Minibinder design against an Ohr subfamily peroxiredoxin

The binder covers the edge of a β-sheet on its target, an Ohr subfamily peroxiredoxin from Rhizobiaceae. This surface consists of the target's last strand, the sheet face beside it and parts of the nearby helices and loops. The starting design, a mostly helical 79-residue minibinder, lays a short strand along that edge and reaches over the sheet with its helices and a loop.

Target sequence: MNKTMHLIHTATTETTGGRDNGVVRSTDGVLDIRLSDPGSTRIGTNPEQLMAAGWSTSFASSVAQVARQTGVPLSANVRIHTEVYLSSDDDVFVIGVRLIIQLPGVGRDVASRLIEEARRICPFSKATQGNVEVIITIV

Starting binder sequence: GLDKTFDLVLKVMRAGGTEVVNPAAKKSVKRRFAKVYKKARKEGLSPKQAAKKFLSKFAASKSHPIARALLEAQIAKLQ

Predicted complex (target, then binder):
Amino acid sequence: MNKTMHLIHTATTETTGGRDNGVVRSTDGVLDIRLSDPGSTRIGTNPEQLMAAGWSTSFASSVAQVARQTGVPLSANVRIHTEVYLSSDDDVFVIGVRLIIQLPGVGRDVASRLIEEARRICPFSKATQGNVEVIITIV
Amino acid sequence: GLDKTFDLVLKVMRAGGTEVVNPAAKKSVKRRFAKVYKKARKEGLSPKQAAKKFLSKFAASKSHPIARALLEAQIAKLQ
């Protein structure tokens, strides 16, 4: 029974408009981005791309943390390709995630253990374990 | 049966480097597999043939060419 959680960080954004024509701004000014539909001529991002970016960066940090803790050197050529897909099932929209991970110079068994532990500590993985399809491939 | 065949599907995916990671993924992937399995069995295909059919569809859905190739290589071993 752990009762102590310490707030580390709160990020705040404001969105005006919607996924086809909106703007997202953070209160600290670091994000100032346009939204657009993938098929339009308007330059912009979308909710799926934003989720993929957030997940990728969080997971990469978790992998690096586990590698440091276990003494596994990581090359600068580590790559995480993240797909976030939106689908519909009987008028219910759902999100799925696929992570494709390249760990050059790390053997498959070691890479598998690193990724398993990274998944255990990653906040995005913990928040989504029961409600978002997550599939991971190590290449 | 369906459950044993799904275990085979997961084993093949893992051999190709793909892990169906969380309970939500196991549930949703199994649901999609079950649809393919039932249709294939109704058409007279064996459980192994149903597994290959699903795995081929799953491999085709991978956008990363190396990830796709790894799974395809494992599917070919099922004969």
């Amino acid at each position: 029974m752990n009762k102590t959680m310490h707030l580390i960080h709160t990020a705040t954004t404001e969105t005006t408009g919607g996924r086809d024509n909106g703007v997202v701004r953070s209160t600290d000014g670091v994000l100032d981005i346009r939204l657009s539909d993938p098929g339009s001529t308007r330059i912009g991002t979308n909710p799926e791309q934003l989720m993929a970016a957030g997940w990728s960066t969080s997971f990469a940090s978790s992998v690096a943390q586990v590698a440091r803790q276990t003494g596994v050197p990581l090359s600068a050529n580590v790559r995480i390709h993240t797909e976030v897909y939106l689908s519909s099932d009987d008028d219910v929209f759902v999100i799925g995630v696929r992570l494709i991970i390249q760990l050059p110079g790390v053997g498959r068994d070691v890479a598998s253990r690193l990724i398993e532990e990274a998944r255990r500590i990653c906040p995005f993985s913990k928040a989504t374990q029961g409600n978002v399809e997550v599939i991971i491939t190590i290449v | 049966g369906l459950d044993k065949t799904f275990d085979l599907v997961l084993k093949v995916m893992r051999a190709g480097g793909t892990e169906v990671v969380n309970p939500a993924a196991k549930k949703s992937v199994k649901r999609r597999f079950a649809k393919v399995y039932k249709k294939a069995r109704k058409e007279g295909l064996s459980p192994k043939q149903a597994a290959k059919k699903f795995l081929s569809k799953f491999a085709a859905s991978k956008s990363h060419p190396i990830a796709r190739a790894l799974l395809e290589a494992q599917i070919a071993k099922l004969q």

All structures here are modelled, so every effect on binding is a prediction and not a measurement. Each variant makes one substitution in the binder, is built on the best design so far and is compared with that design.

1. A24G. A24, near the start of the binder's second helix, makes a backbone hydrogen bond with target Q129 and rests against target G130, N131 and V132. Predicted affinity decreases, and alanine stays. The glycine variant cannot be placed on the target with confidence, so its contacts are unknown. Glycine removes a methyl group and loosens the backbone, which may cost both packing and helix stability.

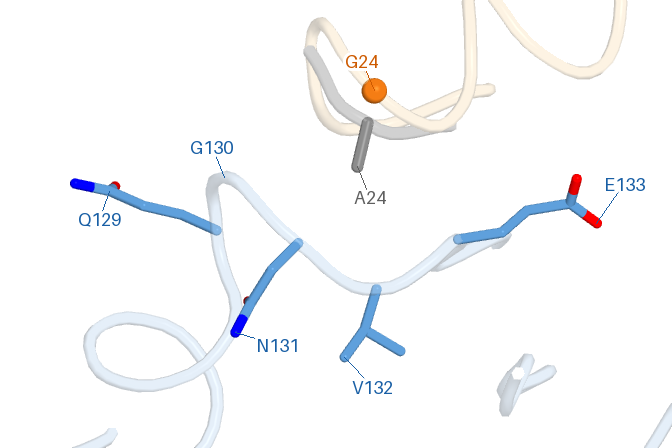
Binder substitution A24G, with the old side chain in gray, the new one in orange, and target Q129, G130, N131, V132 and E133 in blue. Here and below, any dashes link polar atoms that lie close in one sampled model; only those that persist from model to model count as bonds in the text.

2. V20I. V20 lies in the binder's short strand and has no lasting contact with the target. The modelled interface is about as good as before, so the substitution is not kept. I20 reaches target I135, and binder R32 is no longer close to target R98, but neither change appears to add much.

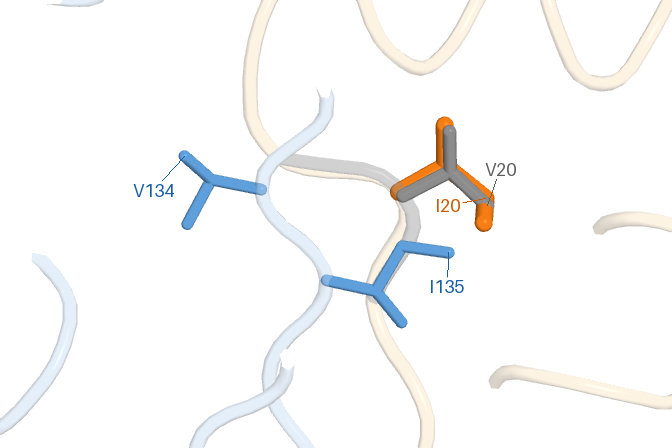
V20I beside target V134 and I135.

3. F58V. F58, in the binder's third helix, lies against target R98 and I135. The variant is expected to be a weaker binder and is set aside. No reliable bound arrangement emerges for it. Valine is probably too short to fill the space of the ring, and its branched side chain is less suited to a helix.

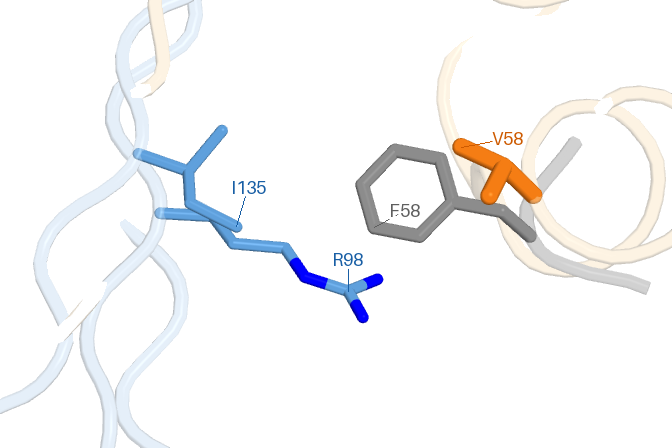
F58V with target R98 and I135.

4. V20Y. The strand valine, which makes no steady contact with the target, becomes tyrosine. The modelled interface improves, making this the best design so far. Y20 packs against target R119 and I136 and forms a backbone hydrogen bond with I136. Nearby, binder E19 gains a salt bridge to target R108 and a hydrogen bond to target S112, and the backbone of binder G17 bonds to R108. Binder T18, V21 and A24 give up contacts with target T137, R119 and Q129, respectively. The ring likely offers a broad, uncharged surface for the arginine and helps seat the strand along the sheet edge.

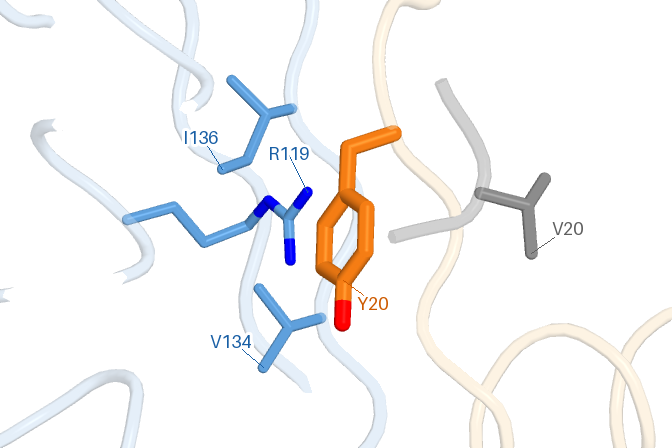
V20Y among target R119, V134 and I136.

5. K62Y. K62, in the loop after the binder's third helix, only grazes target E83, R98 and T137. Predicted affinity increases, and Y62 is carried forward with Y20. The tyrosine lies against target R98 and I100 and hydrogen-bonds to target T137. These contacts need not be the cause, since the benefit may come from removing a positive charge beside R98.

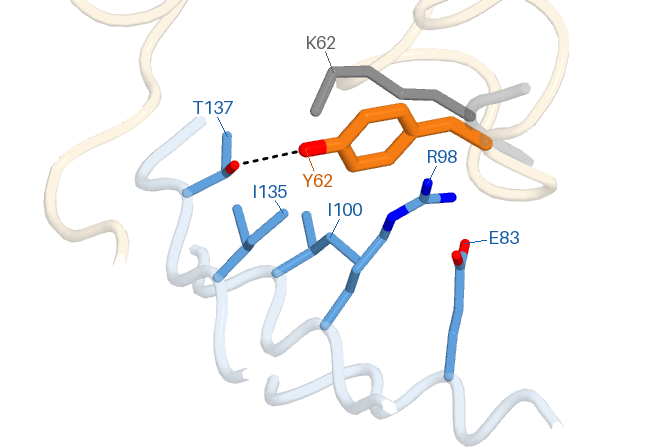
K62Y with target E83, R98, I100 and T137.

6. G16Y. G16 ends the binder's first helix and just brushes target T137. The modelled interface deteriorates sharply, so glycine remains. Y16 packs against T137 and binder N22 bonds to the backbone of target Q129, while binder Y62 loses its bond to T137 and binder A24 leaves target E133. Glycine at a helix end often adopts a shape that other residues find difficult, so tyrosine may strain the turn into the strand.

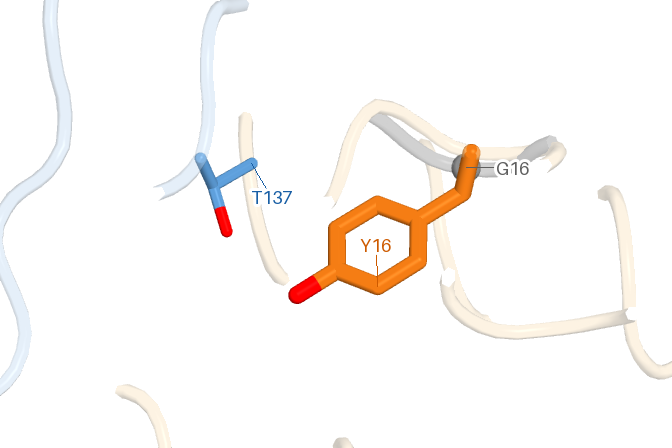
G16Y next to target T137.

7. L70F. L70, in the binder's fourth helix, touches the target's last residue, V139. Predicted affinity is essentially unchanged, and leucine is retained. F70 touches the same valine, while binder A24 loses contact with target E133. The larger ring finds no new partner, which suggests that leucine already covers what is available.

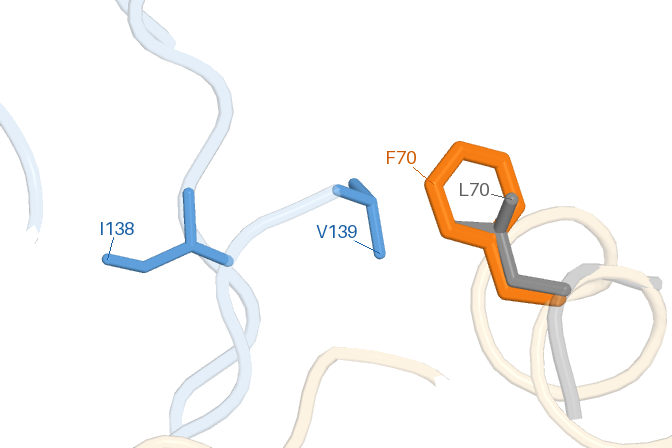
L70F near target I138 and V139.

8. A25R. A25, in the binder's second helix, sits against target E133 and I135. This variant is expected to be a much weaker binder and is dropped. Its position on the target is too uncertain to assign contacts. Although arginine could in principle pair with E133, there is probably too little room for it where the helix meets the sheet.

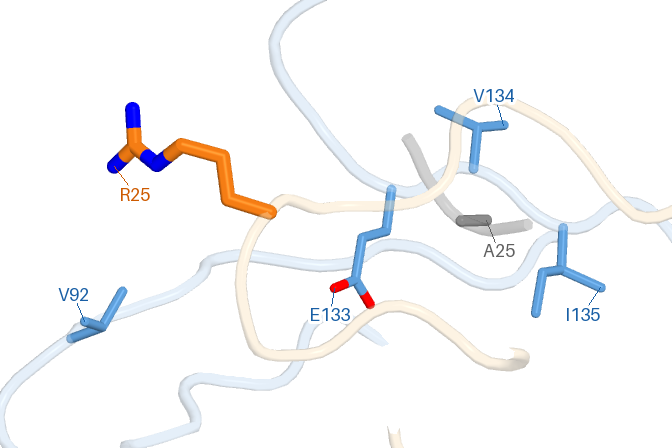
A25R, laid onto the earlier design's pose, with target V92, E133, V134 and I135.

9. Y62Q. Binder Y62 packs against target R98 and I100 and hydrogen-bonds to target T137. Predicted affinity holds about level, and the best design so far keeps its tyrosine. Q62 only skims target E83, R98 and T137, and binder V21, H64 and A67 also lose contacts. The ring thus seems dispensable, and the earlier gain at this position more likely came from removing lysine's charge.

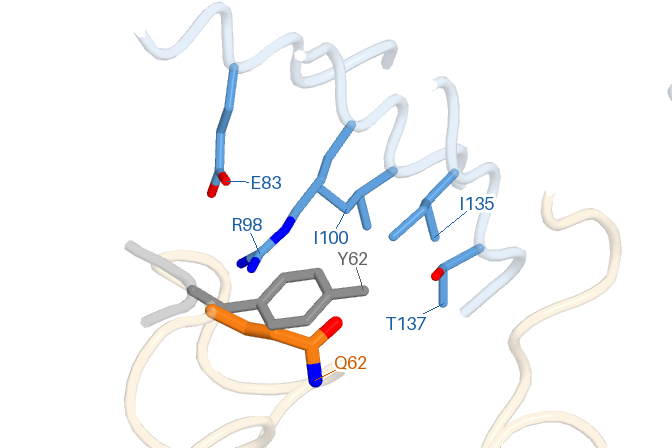
Y62Q with target E83, R98, I100 and T137.

10. Y20V. Binder Y20 contacts target R119, V134 and I136 and pairs with the backbone of I136. With the original valine restored, the modelled interface deteriorates, so Y20 stays. V20 makes only slight contact with V134, and binder E19 loses its hold on target S112 and I138. Binder T18 and V21 regain their starting contacts, which suggests that position 20 influences how the whole strand sits.

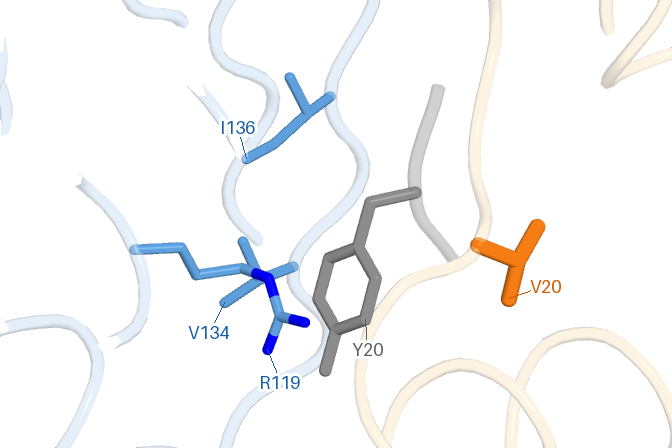
Y20V beside target R119, V134 and I136.

11. A25L. The binder's helix alanine, lying against target E133 and I135, becomes leucine. Predicted affinity decreases, and the substitution is discarded. L25 keeps both partners and binder T18 and N22 gain contacts, but binder S28 no longer packs against E133. The added bulk may nudge the helix away from the sheet.

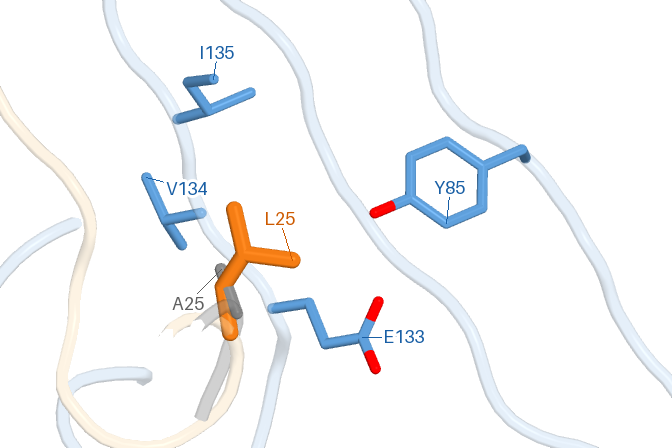
A25L with target Y85, E133, V134 and I135.

12. A25E. Glutamate replaces the same alanine next to target E133 and I135. A large decrease in predicted affinity follows, and A25 is kept. The variant has no dependable placement on the target. Crowding is again a likely cause, perhaps with repulsion from E133. Positive, hydrophobic and negative replacements all fare worse than alanine, which points to size as the shared problem.

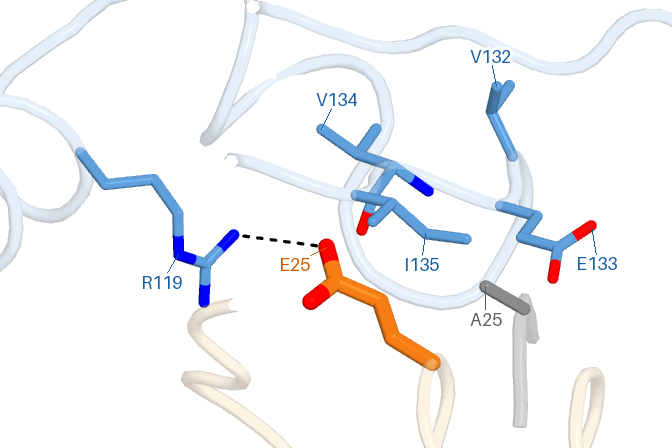
A25E with target R119, V132, E133, V134 and I135.

13. G17Q. G17, in the loop before the binder's strand, shares a backbone hydrogen bond with target I138. The variant is expected to bind about equally well and is not adopted. Q17 preserves that bond, adds a side-chain bond to the I138 backbone and touches target R108. Binder Y20 gains a bond to target R119, while binder A24 and Y62 lose contacts with target E133 and T137, respectively. Gains and losses may cancel, or the backbone pairing may be what matters here.

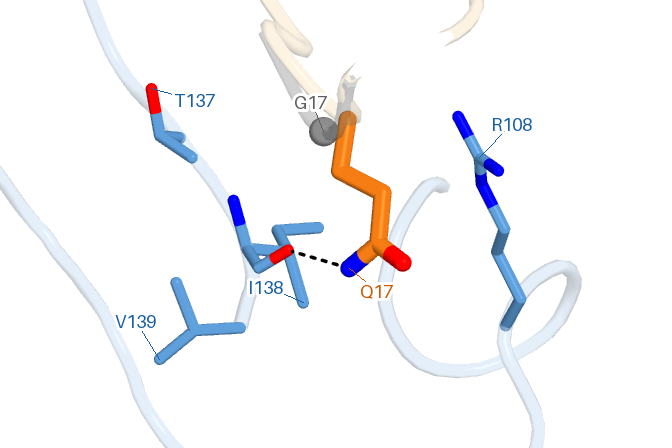
G17Q near target R108, T137, I138 and V139.

14. Y20R. The strand tyrosine, which rests on target R119, V134 and I136, becomes arginine. The modelled interface deteriorates, and tyrosine remains. R20 still packs against R119 and I136 and keeps the backbone bond, but it brings a positive charge close to R119. Binder V21, N22 and A24 also lose packing. Repulsion between the arginines plausibly offsets the value of a long side chain.

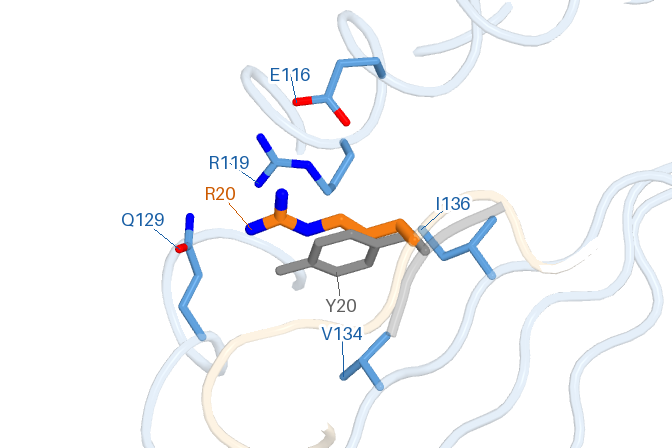
Y20R with target E116, R119, V134 and I136.

15. E19K. E19, in the binder's strand, forms a salt bridge with target R108, hydrogen-bonds to target S112, touches target I138 and pairs with the backbone of target I136. The lysine variant is expected to be a weaker binder, so glutamate stays. K19 retains the backbone pairing and the I138 contact, but loses the S112 bond and faces R108 with a like charge. New hydrogen bonds from binder T18, Y20 and N22 apparently do not make up for the reversal.

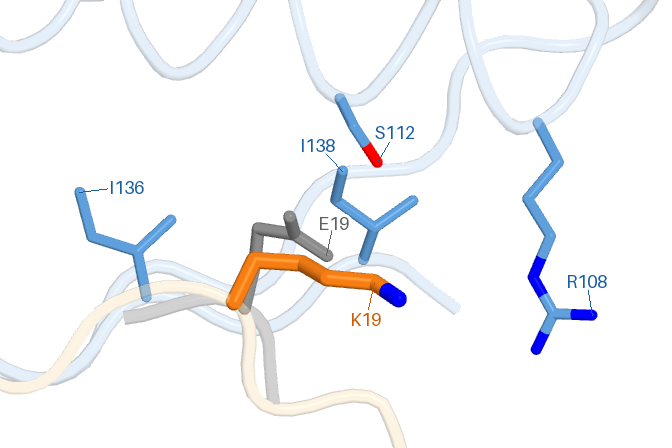
E19K among target R108, S112, I136 and I138.

16. Y20I. Isoleucine takes the place of the ring that contacts target R119, V134 and I136. Predicted affinity decreases, and Y20 is retained. I20 packs against target I135 instead, without the backbone bond to I136, and binder E19 parts from target S112 and I138. The pattern resembles that of valine, suggesting that these β-branched side chains cannot seat the strand as tyrosine does.

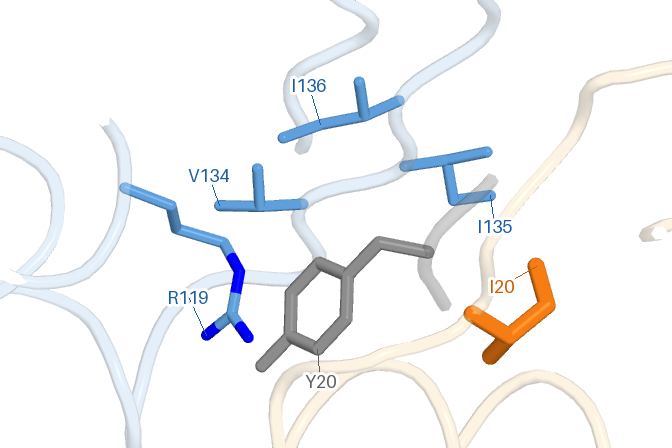
Y20I with target R119, V134, I135 and I136.

17. T18V. T18, just before the binder's strand, lightly touches target I135, I136 and T137. The modelled interface improves, and V18 joins the best design so far. Valine touches the same residues just as lightly, while binder Y20 gains a hydrogen bond to target R119 and binder V21 loses contact with I135. The contacts do not clearly explain the gain, though a methyl group may suit the nearby isoleucines better than a hydroxyl.

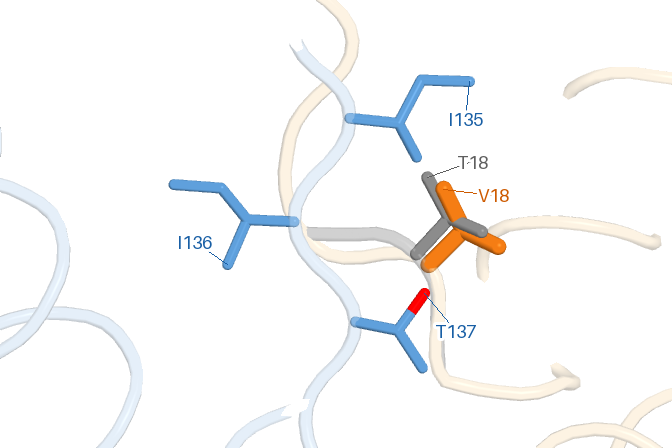
T18V beside target I135, I136 and T137.

18. A15E. A15, in the binder's first helix, has no persistent contact with the target. Predicted affinity stays about the same, and alanine is kept. E15 also finds no steady partner, and binder Y20 loses its hydrogen bond to target R119. The new charge is probably too poorly placed to pair with target R108.

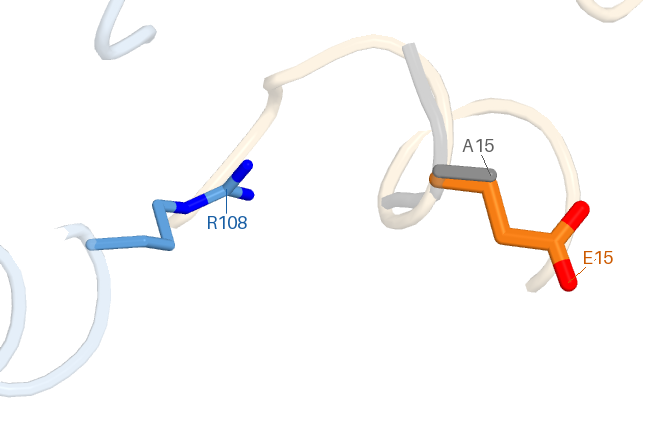
A15E and target R108.

The best design overall is variant 17, which carries T18V, V20Y and K62Y. Its interface is modelled with confidence, and it is expected to be a much stronger binder than the starting design.

Final binder sequence: GLDKTFDLVLKVMRAGGVEYVNPAAKKSVKRRFAKVYKKARKEGLSPKQAAKKFLSKFAASYSHPIARALLEAQIAKLQ

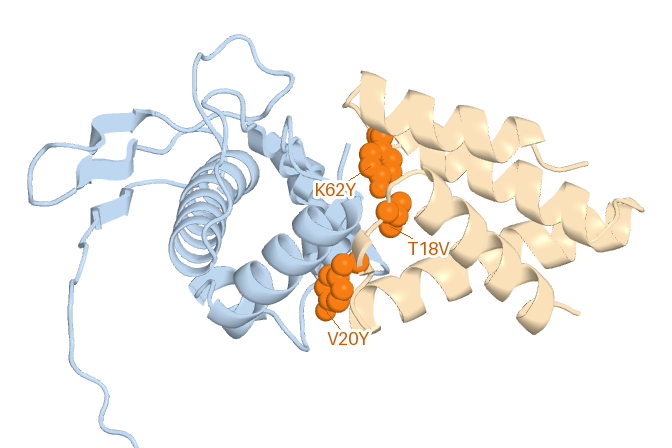
The whole final complex, with the target in pale blue, the binder in pale orange and the side chains from T18V, V20Y and K62Y as orange spheres.

Against this target, the predictions favor a binder whose backbone pairs with the sheet edge, here through binder G17, E19, Y20 and N22 along target V134, I136 and I138. On the binder, position 18 does better with valine than threonine, and position 19 with glutamate than lysine near target R108 and S112. Position 20 favors tyrosine against target R119 over valine, isoleucine or arginine.

Across the sheet face, the predictions favor alanine at binder positions 24 and 25, phenylalanine at 58 against target I135, and an uncharged residue such as tyrosine or glutamine at 62. Binder S28 and R32 engage target E133, and binder H64 rests on target H81 and I100, though these positions are untested. The models argue against bulk at binder positions 16 and 25, glycine at 24, valine at 58, and positive charges facing target R98, R108 or R119.